Researcher: A leucine at the start of a helix marks this site, offering a binder both its side chain and its backbone. The target is a polymerase beta nucleotidyltransferase domain-containing protein from unclassified Chloroflexota.

Target sequence: MRDALPKLSRRRRAALRARYGLASATLFGSAARGQLGPASDIDVAVRFSGPPKLRDLLDLERELEDAFDRDVDIVLQDSVKPRLRREIERSGVPLLP

Starting minibinder, 86 residues: MSLLEKIKKKFEKNKIRLSDENAKIFVKALKKVAKQLVDEDDLEKYSDALIDVFVEEFKEDGDDDNINLDHLLDRAEKIIEKVAKQ

How do they meet?

Modeller: Every structure and binding effect here is predicted, and none is measured. That leucine, target L54, lies against binder A29, I67, L69 and L72. On the binder's second helix, K28, K32 and K35 form salt bridges with acidic target residues, while Q36 rests on target V75. Binder loop aspartates pair with target R55 and K81.

Researcher: Assume K28S+L37A is introduced. Is binding predicted to drop?

Modeller: Yes, it's predicted to drop sharply, with no reliable pose. Binder K28 lies against target L58 and pairs with E61 and E65, and serine lacks the reach and charge for that. Binder L37 only grazes the target, but its edit may contribute too.

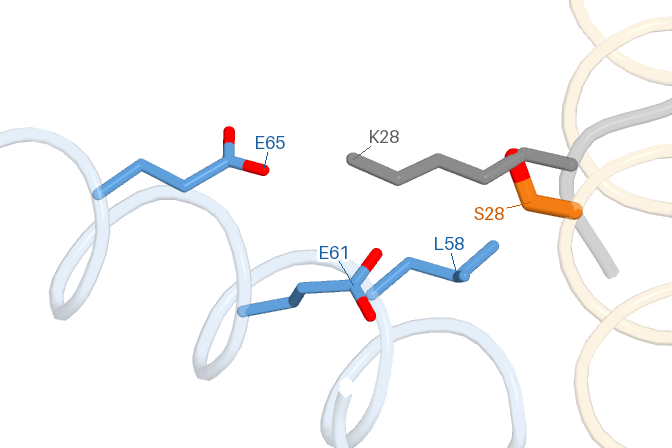
K28S beside target L58, E61 and E65, with the old side chain gray, the new one orange and target residues blue. The close-ups each come from a single predicted structure, whose polar contacts are dashed; the discussion ignores those that don't recur across predictions.

Researcher: Is the Q36M+E77R variant likely to gain or lose affinity?

Modeller: Likely to gain a great deal, and it becomes the current lead. Binder Q36 hydrogen-bonds to the target L76 backbone, whereas M36 nestles against target V75, L76 and V80 and bonds backbone to backbone with K81. Flexible, nonpolar methionine plausibly suits that greasy patch. Binder R77 reaches the target S79 backbone, where E77 has no lasting contact, so either edit could be helping.

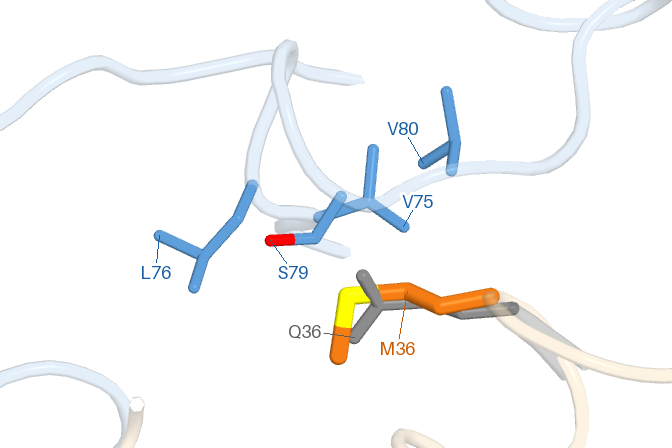
Q36M beside target V75, L76, S79 and V80.

Researcher: Does M36W+L73D undermine what the current lead does well?

Modeller: Yes, it's predicted to undermine it badly, and no dependable complex emerges. Tryptophan may crowd the methionine's patch, while aspartate puts a charge where binder L73 skims target L76 and S79.

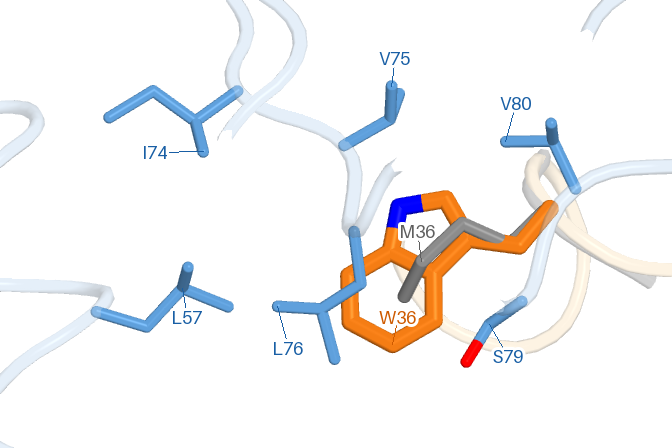
M36W among target L57, I74, V75, L76, S79 and V80.

Researcher: Does M36W+D64E+L72V impair binding?

Modeller: Yes, predicted binding is impaired. Binder W36 covers the same patch and adds target L57, but loses the backbone bond to target K81. Binder E64 gives up the salt bridge to target R55, and the shorter V72 no longer holds target L54. Extra bulk apparently can't offset these combined losses.

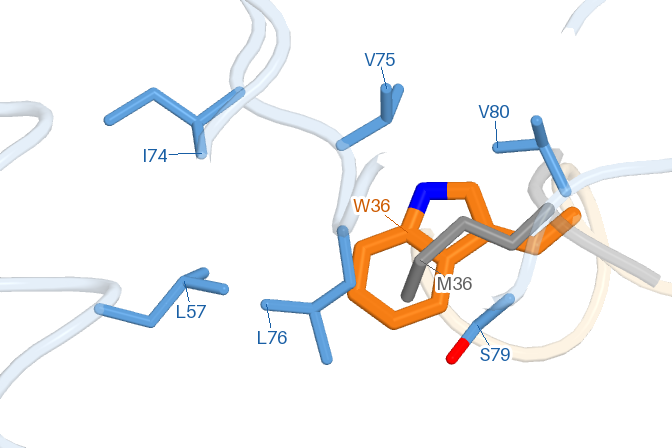
M36W with target L57, I74, V75, L76, S79 and V80.

Researcher: Does L37V+L69R+L73H improve binding?

Modeller: No, modelled binding is far worse, and the binder's placement is uncertain. Binder L69 sits among target P52, L54, L57 and L76, with a backbone bond to P52. Burying arginine's charge there is probably costly, though the other edits may share the blame.

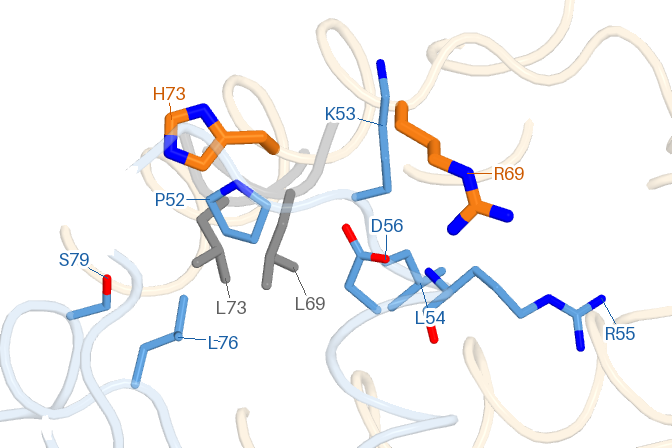
L69R+L73H laid onto the earlier design's pose, near target P52, K53, L54, R55, D56, L76 and S79.

Researcher: How would L37K+L73R change engagement with the target?

Modeller: It's expected to weaken engagement greatly, leaving no settled pose. Both binder leucines only brush the target, around S79, so their contacts explain little. The new positive charges might repel target K81, or the leucines might support the binder's own fold.

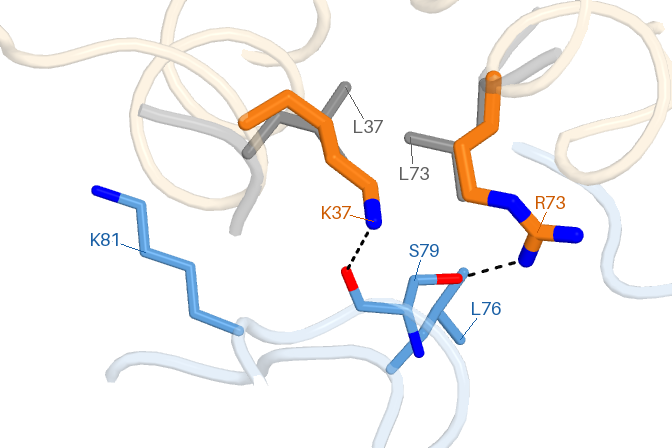
L37K+L73R near target L76, S79 and K81.

Researcher: Suppose A29I+K35I is introduced. Is binding predicted to drop?

Modeller: Yes, predicted to drop steeply. Binder I29 touches target L54 as alanine does, but binder L69 loses that contact, perhaps through crowding. Binder K35 pairs with target D43 and D73 and leans on V75. Isoleucine can't complement those acids and makes only glancing contact.

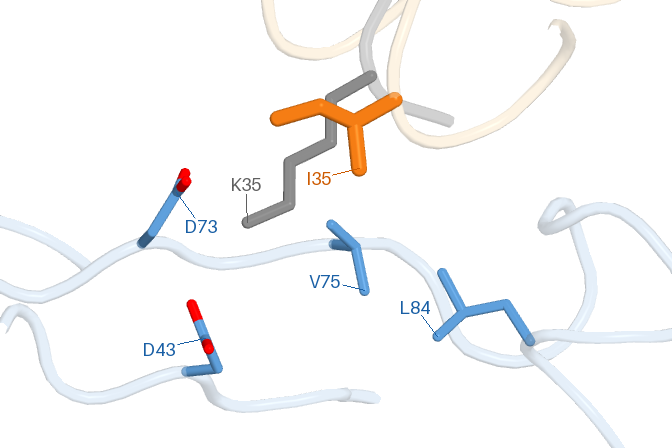
K35I beside target D43, D73, V75 and L84.

Researcher: Assess whether L37N+R77E is likely to gain or lose affinity.

Modeller: Likely to lose a lot. Binder N37 gains a backbone hydrogen bond to target K81, but neighbouring binder V38 loses its own, and E77 drops the bond to target S79. A polar residue at 37 may disturb the end of the second helix, although this pair doesn't isolate it.

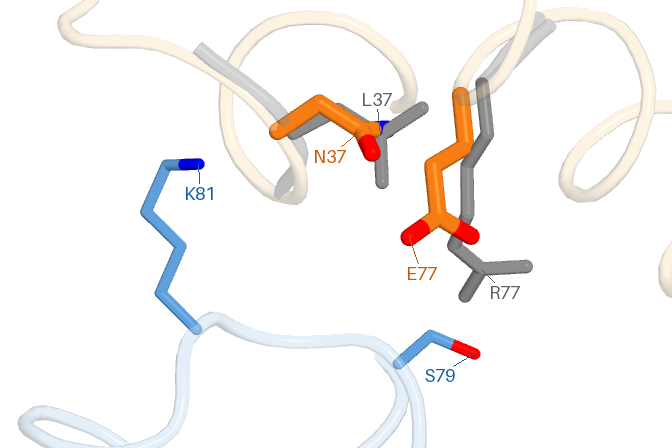
L37N+R77E near target S79 and K81.

Researcher: Does K28R+L69D undermine the current lead?

Modeller: Yes, severely in the prediction, which offers no trustworthy pose. Arginine retains the charge that binder K28 presents to target E61. That makes D69 the likelier culprit, since it places a carboxylate among the target's leucines.

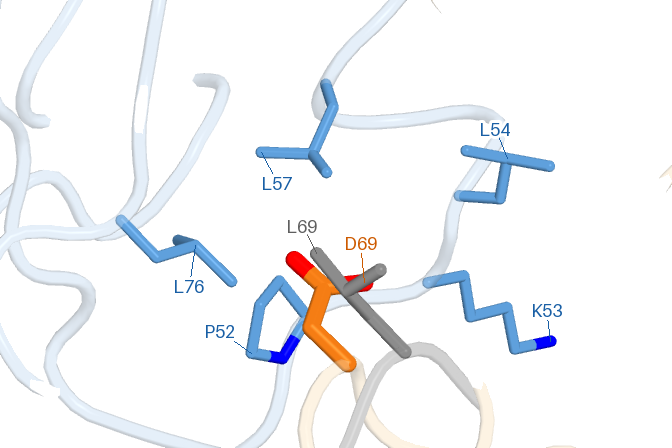
L69D among target P52, K53, L54, L57 and L76.

Researcher: Does F54I+R77T impair binding?

Modeller: No, predicted binding is left about intact, and the current lead stays. Binder F54 scarcely meets the target, so isoleucine has little to lose. T77 forfeits the bond to target S79, and salt bridges to target E61 and R55 also go. New contacts from binder F26 and N66 around target L54 may compensate.

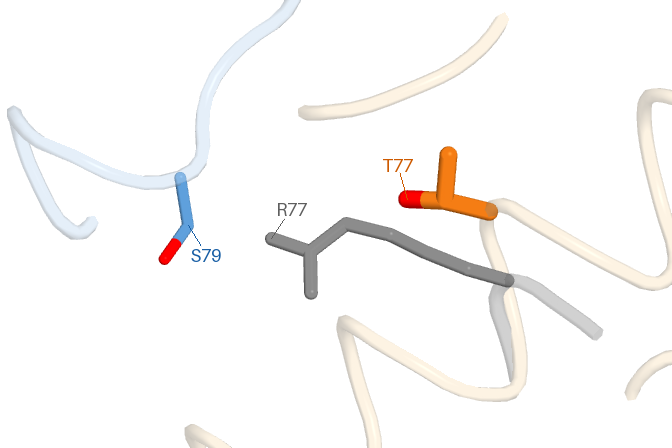
R77T beside target S79.

Researcher: Does M36N+F54R+L69M improve binding?

Modeller: No, computed binding is much worse, without a credible pose. Asparagine at binder 36 is short and polar for the target's valine and leucine patch, and arginine at binder 54 may disrupt the fold. L69M preserves nonpolar character, and its own effect can't be read here.

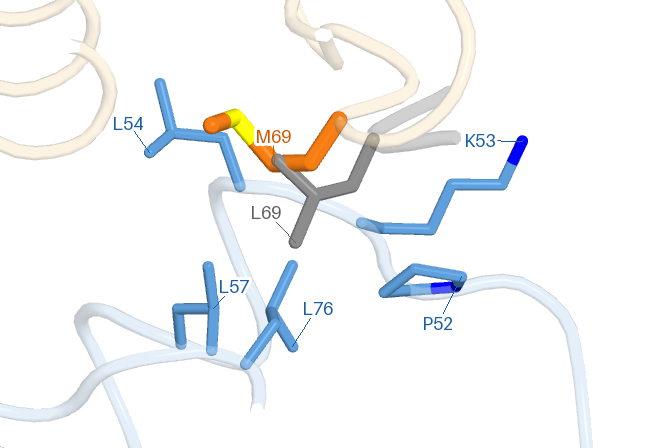
L69M among target P52, K53, L54, L57 and L76.

Researcher: How would D70N+R77N change engagement?

Modeller: It leaves predicted engagement essentially unchanged, so neither edit is kept. Binder 70 skims target P51 and P52 whether acid or amide. N77 loses the bond to target S79, again suggesting that this bond is dispensable.

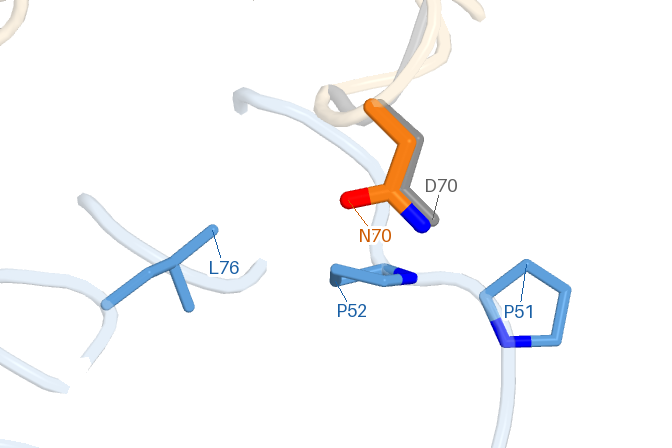
D70N near target P51, P52 and L76.

Researcher: Assume I25F+K32W is introduced. Is binding predicted to drop?

Modeller: No, it's predicted to stay about level, and the current lead stands. Binder F25 settles onto target L54, R55 and L58, and W32 onto target L57, L58 and L76, retaining the bond to the I74 backbone. But K32's salt bridges to target E61 and D73 vanish, along with some nearby ones. Aromatic packing seems to trade evenly against charge pairing.

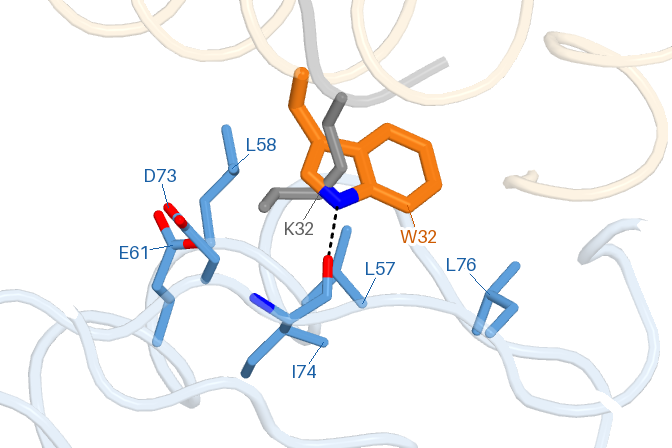
K32W among target L57, L58, E61, D73, I74 and L76.

Researcher: Is D64E+L69I likely to gain or lose affinity?

Modeller: Likely neither; affinity probably holds, and the edits aren't adopted. Binder I69 keeps the backbone bond to target P52 and most of the packing, exchanging target L57 for K53. E64 loses its salt bridge to target R55, which binder D65 now leans on. Position 69 appears to tolerate another nonpolar shape.

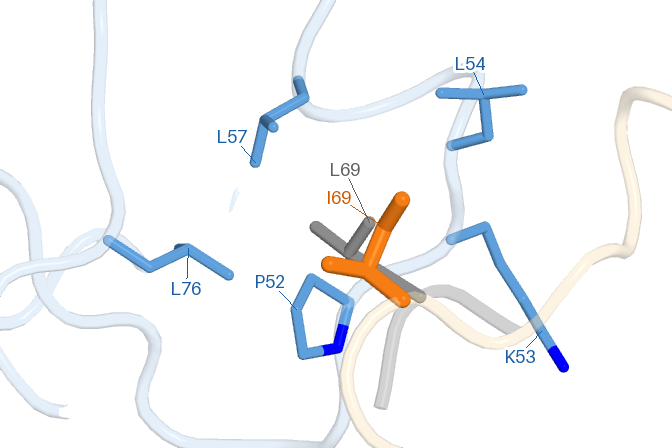
L69I among target P52, K53, L54, L57 and L76.

Researcher: Does N68D+L69M undermine what the current lead does well?

Modeller: No, it's predicted to build on it, and this variant becomes the current lead. Binder M69 keeps leucine's contacts and adds target K53, while binder D65 gains a backbone bond to target R55. D68 hardly touches the target, though its charge may favor nearby target K53. That attraction or methionine's flexibility could account for the gain.

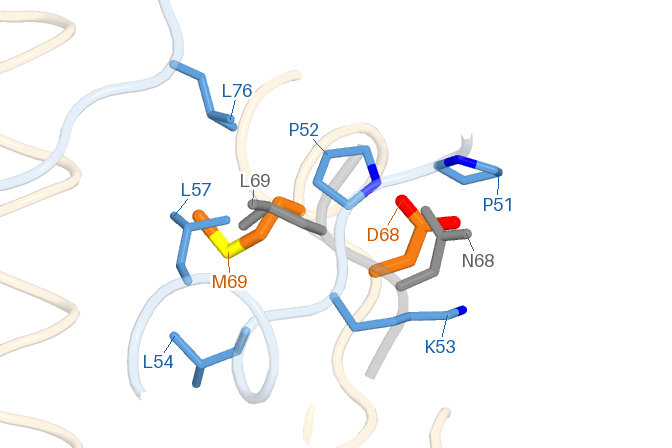
N68D+L69M near target P51, P52, K53, L54, L57 and L76.

Researcher: Does K35N+I67W impair binding?

Modeller: Yes, predicted binding is heavily impaired, with no clear placement. Asparagine can't replace binder K35's salt bridges to target D43 and D73. Tryptophan may also be too large where binder I67 meets the side chain and backbone of target L54.

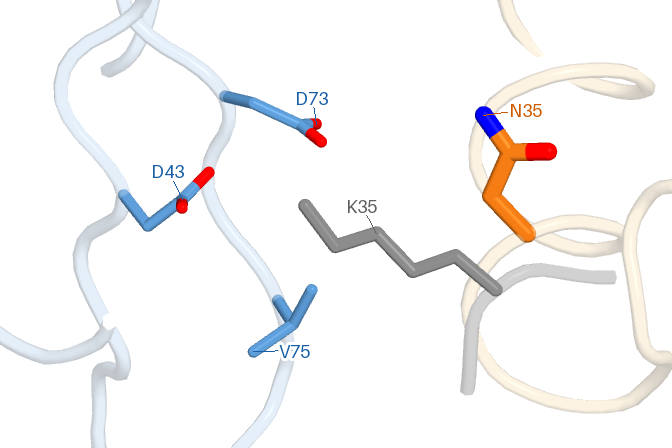
K35N beside target D43, D73 and V75.

Researcher: Does L37R+N66L improve binding?

Modeller: No, it makes modelled binding far worse. Binder R37 gains a hydrogen bond to the target S79 backbone, and L66, like asparagine, just grazes target K53. However, binder V38 and D65 lose their backbone bonds to target K81 and R55, respectively, which suggests that both binder loops shift unfavorably.

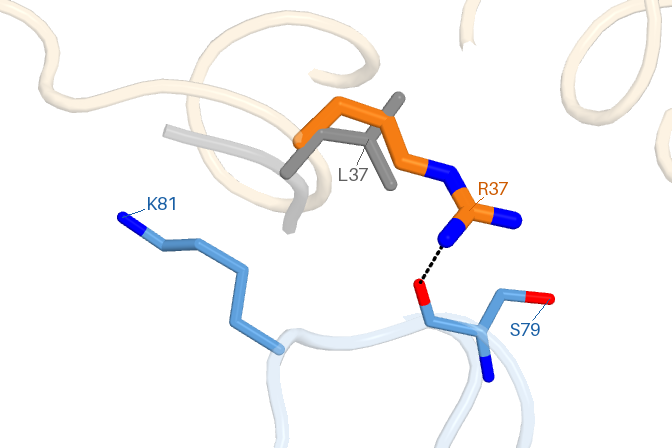
L37R near target S79 and K81.

Researcher: How would I67F+D70S+I79A change engagement?

Modeller: It's predicted to strengthen engagement, and all these edits join the current lead. Binder F67 keeps the backbone bond to target L54 but loses the packing, S70 lets go of target P52, and position 79 has no lasting contact either way. Those changes don't explain the gain. It may come from the loop resettling, as binder N66 now lies against target K53 and bonds to the L54 backbone.

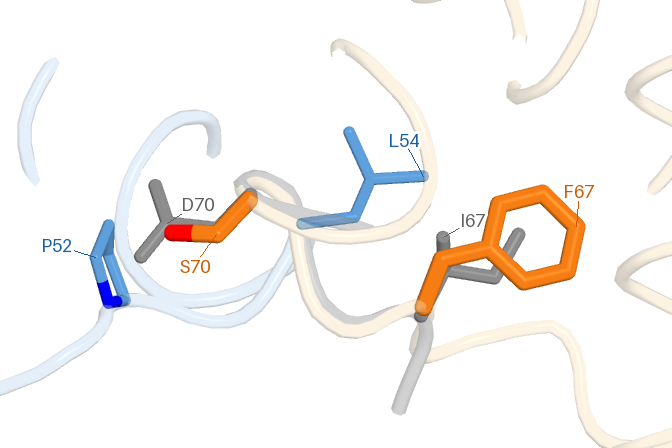
I67F+D70S near target P52 and L54.

Researcher: Which design comes out best overall?

Modeller: That one, carrying Q36M+I67F+N68D+L69M+D70S+E77R+I79A. It's predicted to bind far better than the starting design, and its interface is modelled with confidence.

Final sequence: MSLLEKIKKKFEKNKIRLSDENAKIFVKALKKVAKMLVDEDDLEKYSDALIDVFVEEFKEDGDDDNFDMSHLLDRARKAIEKVAKQ

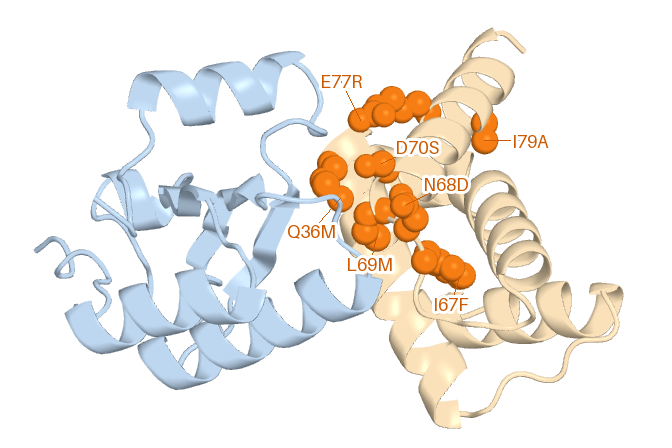
The whole final complex, with the target pale blue, the binder pale orange and side chains that differ from the start as orange spheres.

Researcher: What does this target want from a binder?

Modeller: The predictions favor nonpolar anchors bordered by complementary charges. Methionine at binder 36 covers target V75, L76 and V80, while variants with tryptophan or asparagine there fare worse. Binder 69 fits against target P52 and L54 as methionine, leucine or isoleucine, and variants that put a charge there fare badly.

Along the second helix, they favor lysines at binder 28, 32 and 35 facing target E61, D73 and D43. Both variants replacing K35 lose heavily, whereas tryptophan at 32 is tolerated alongside F25. The best design also keeps a small alanine at 29 against target L54, and hydrogen bonds from binder 66, 67 and 69 to the target backbone between P52 and R55. Binder 70 and 77 accept small polar residues.

The predictions also favor leaving binder L37 and L73 alone, since every variant changing either does far worse despite their faint target contact. Because all the edits come in combinations, each of these preferences remains an inference.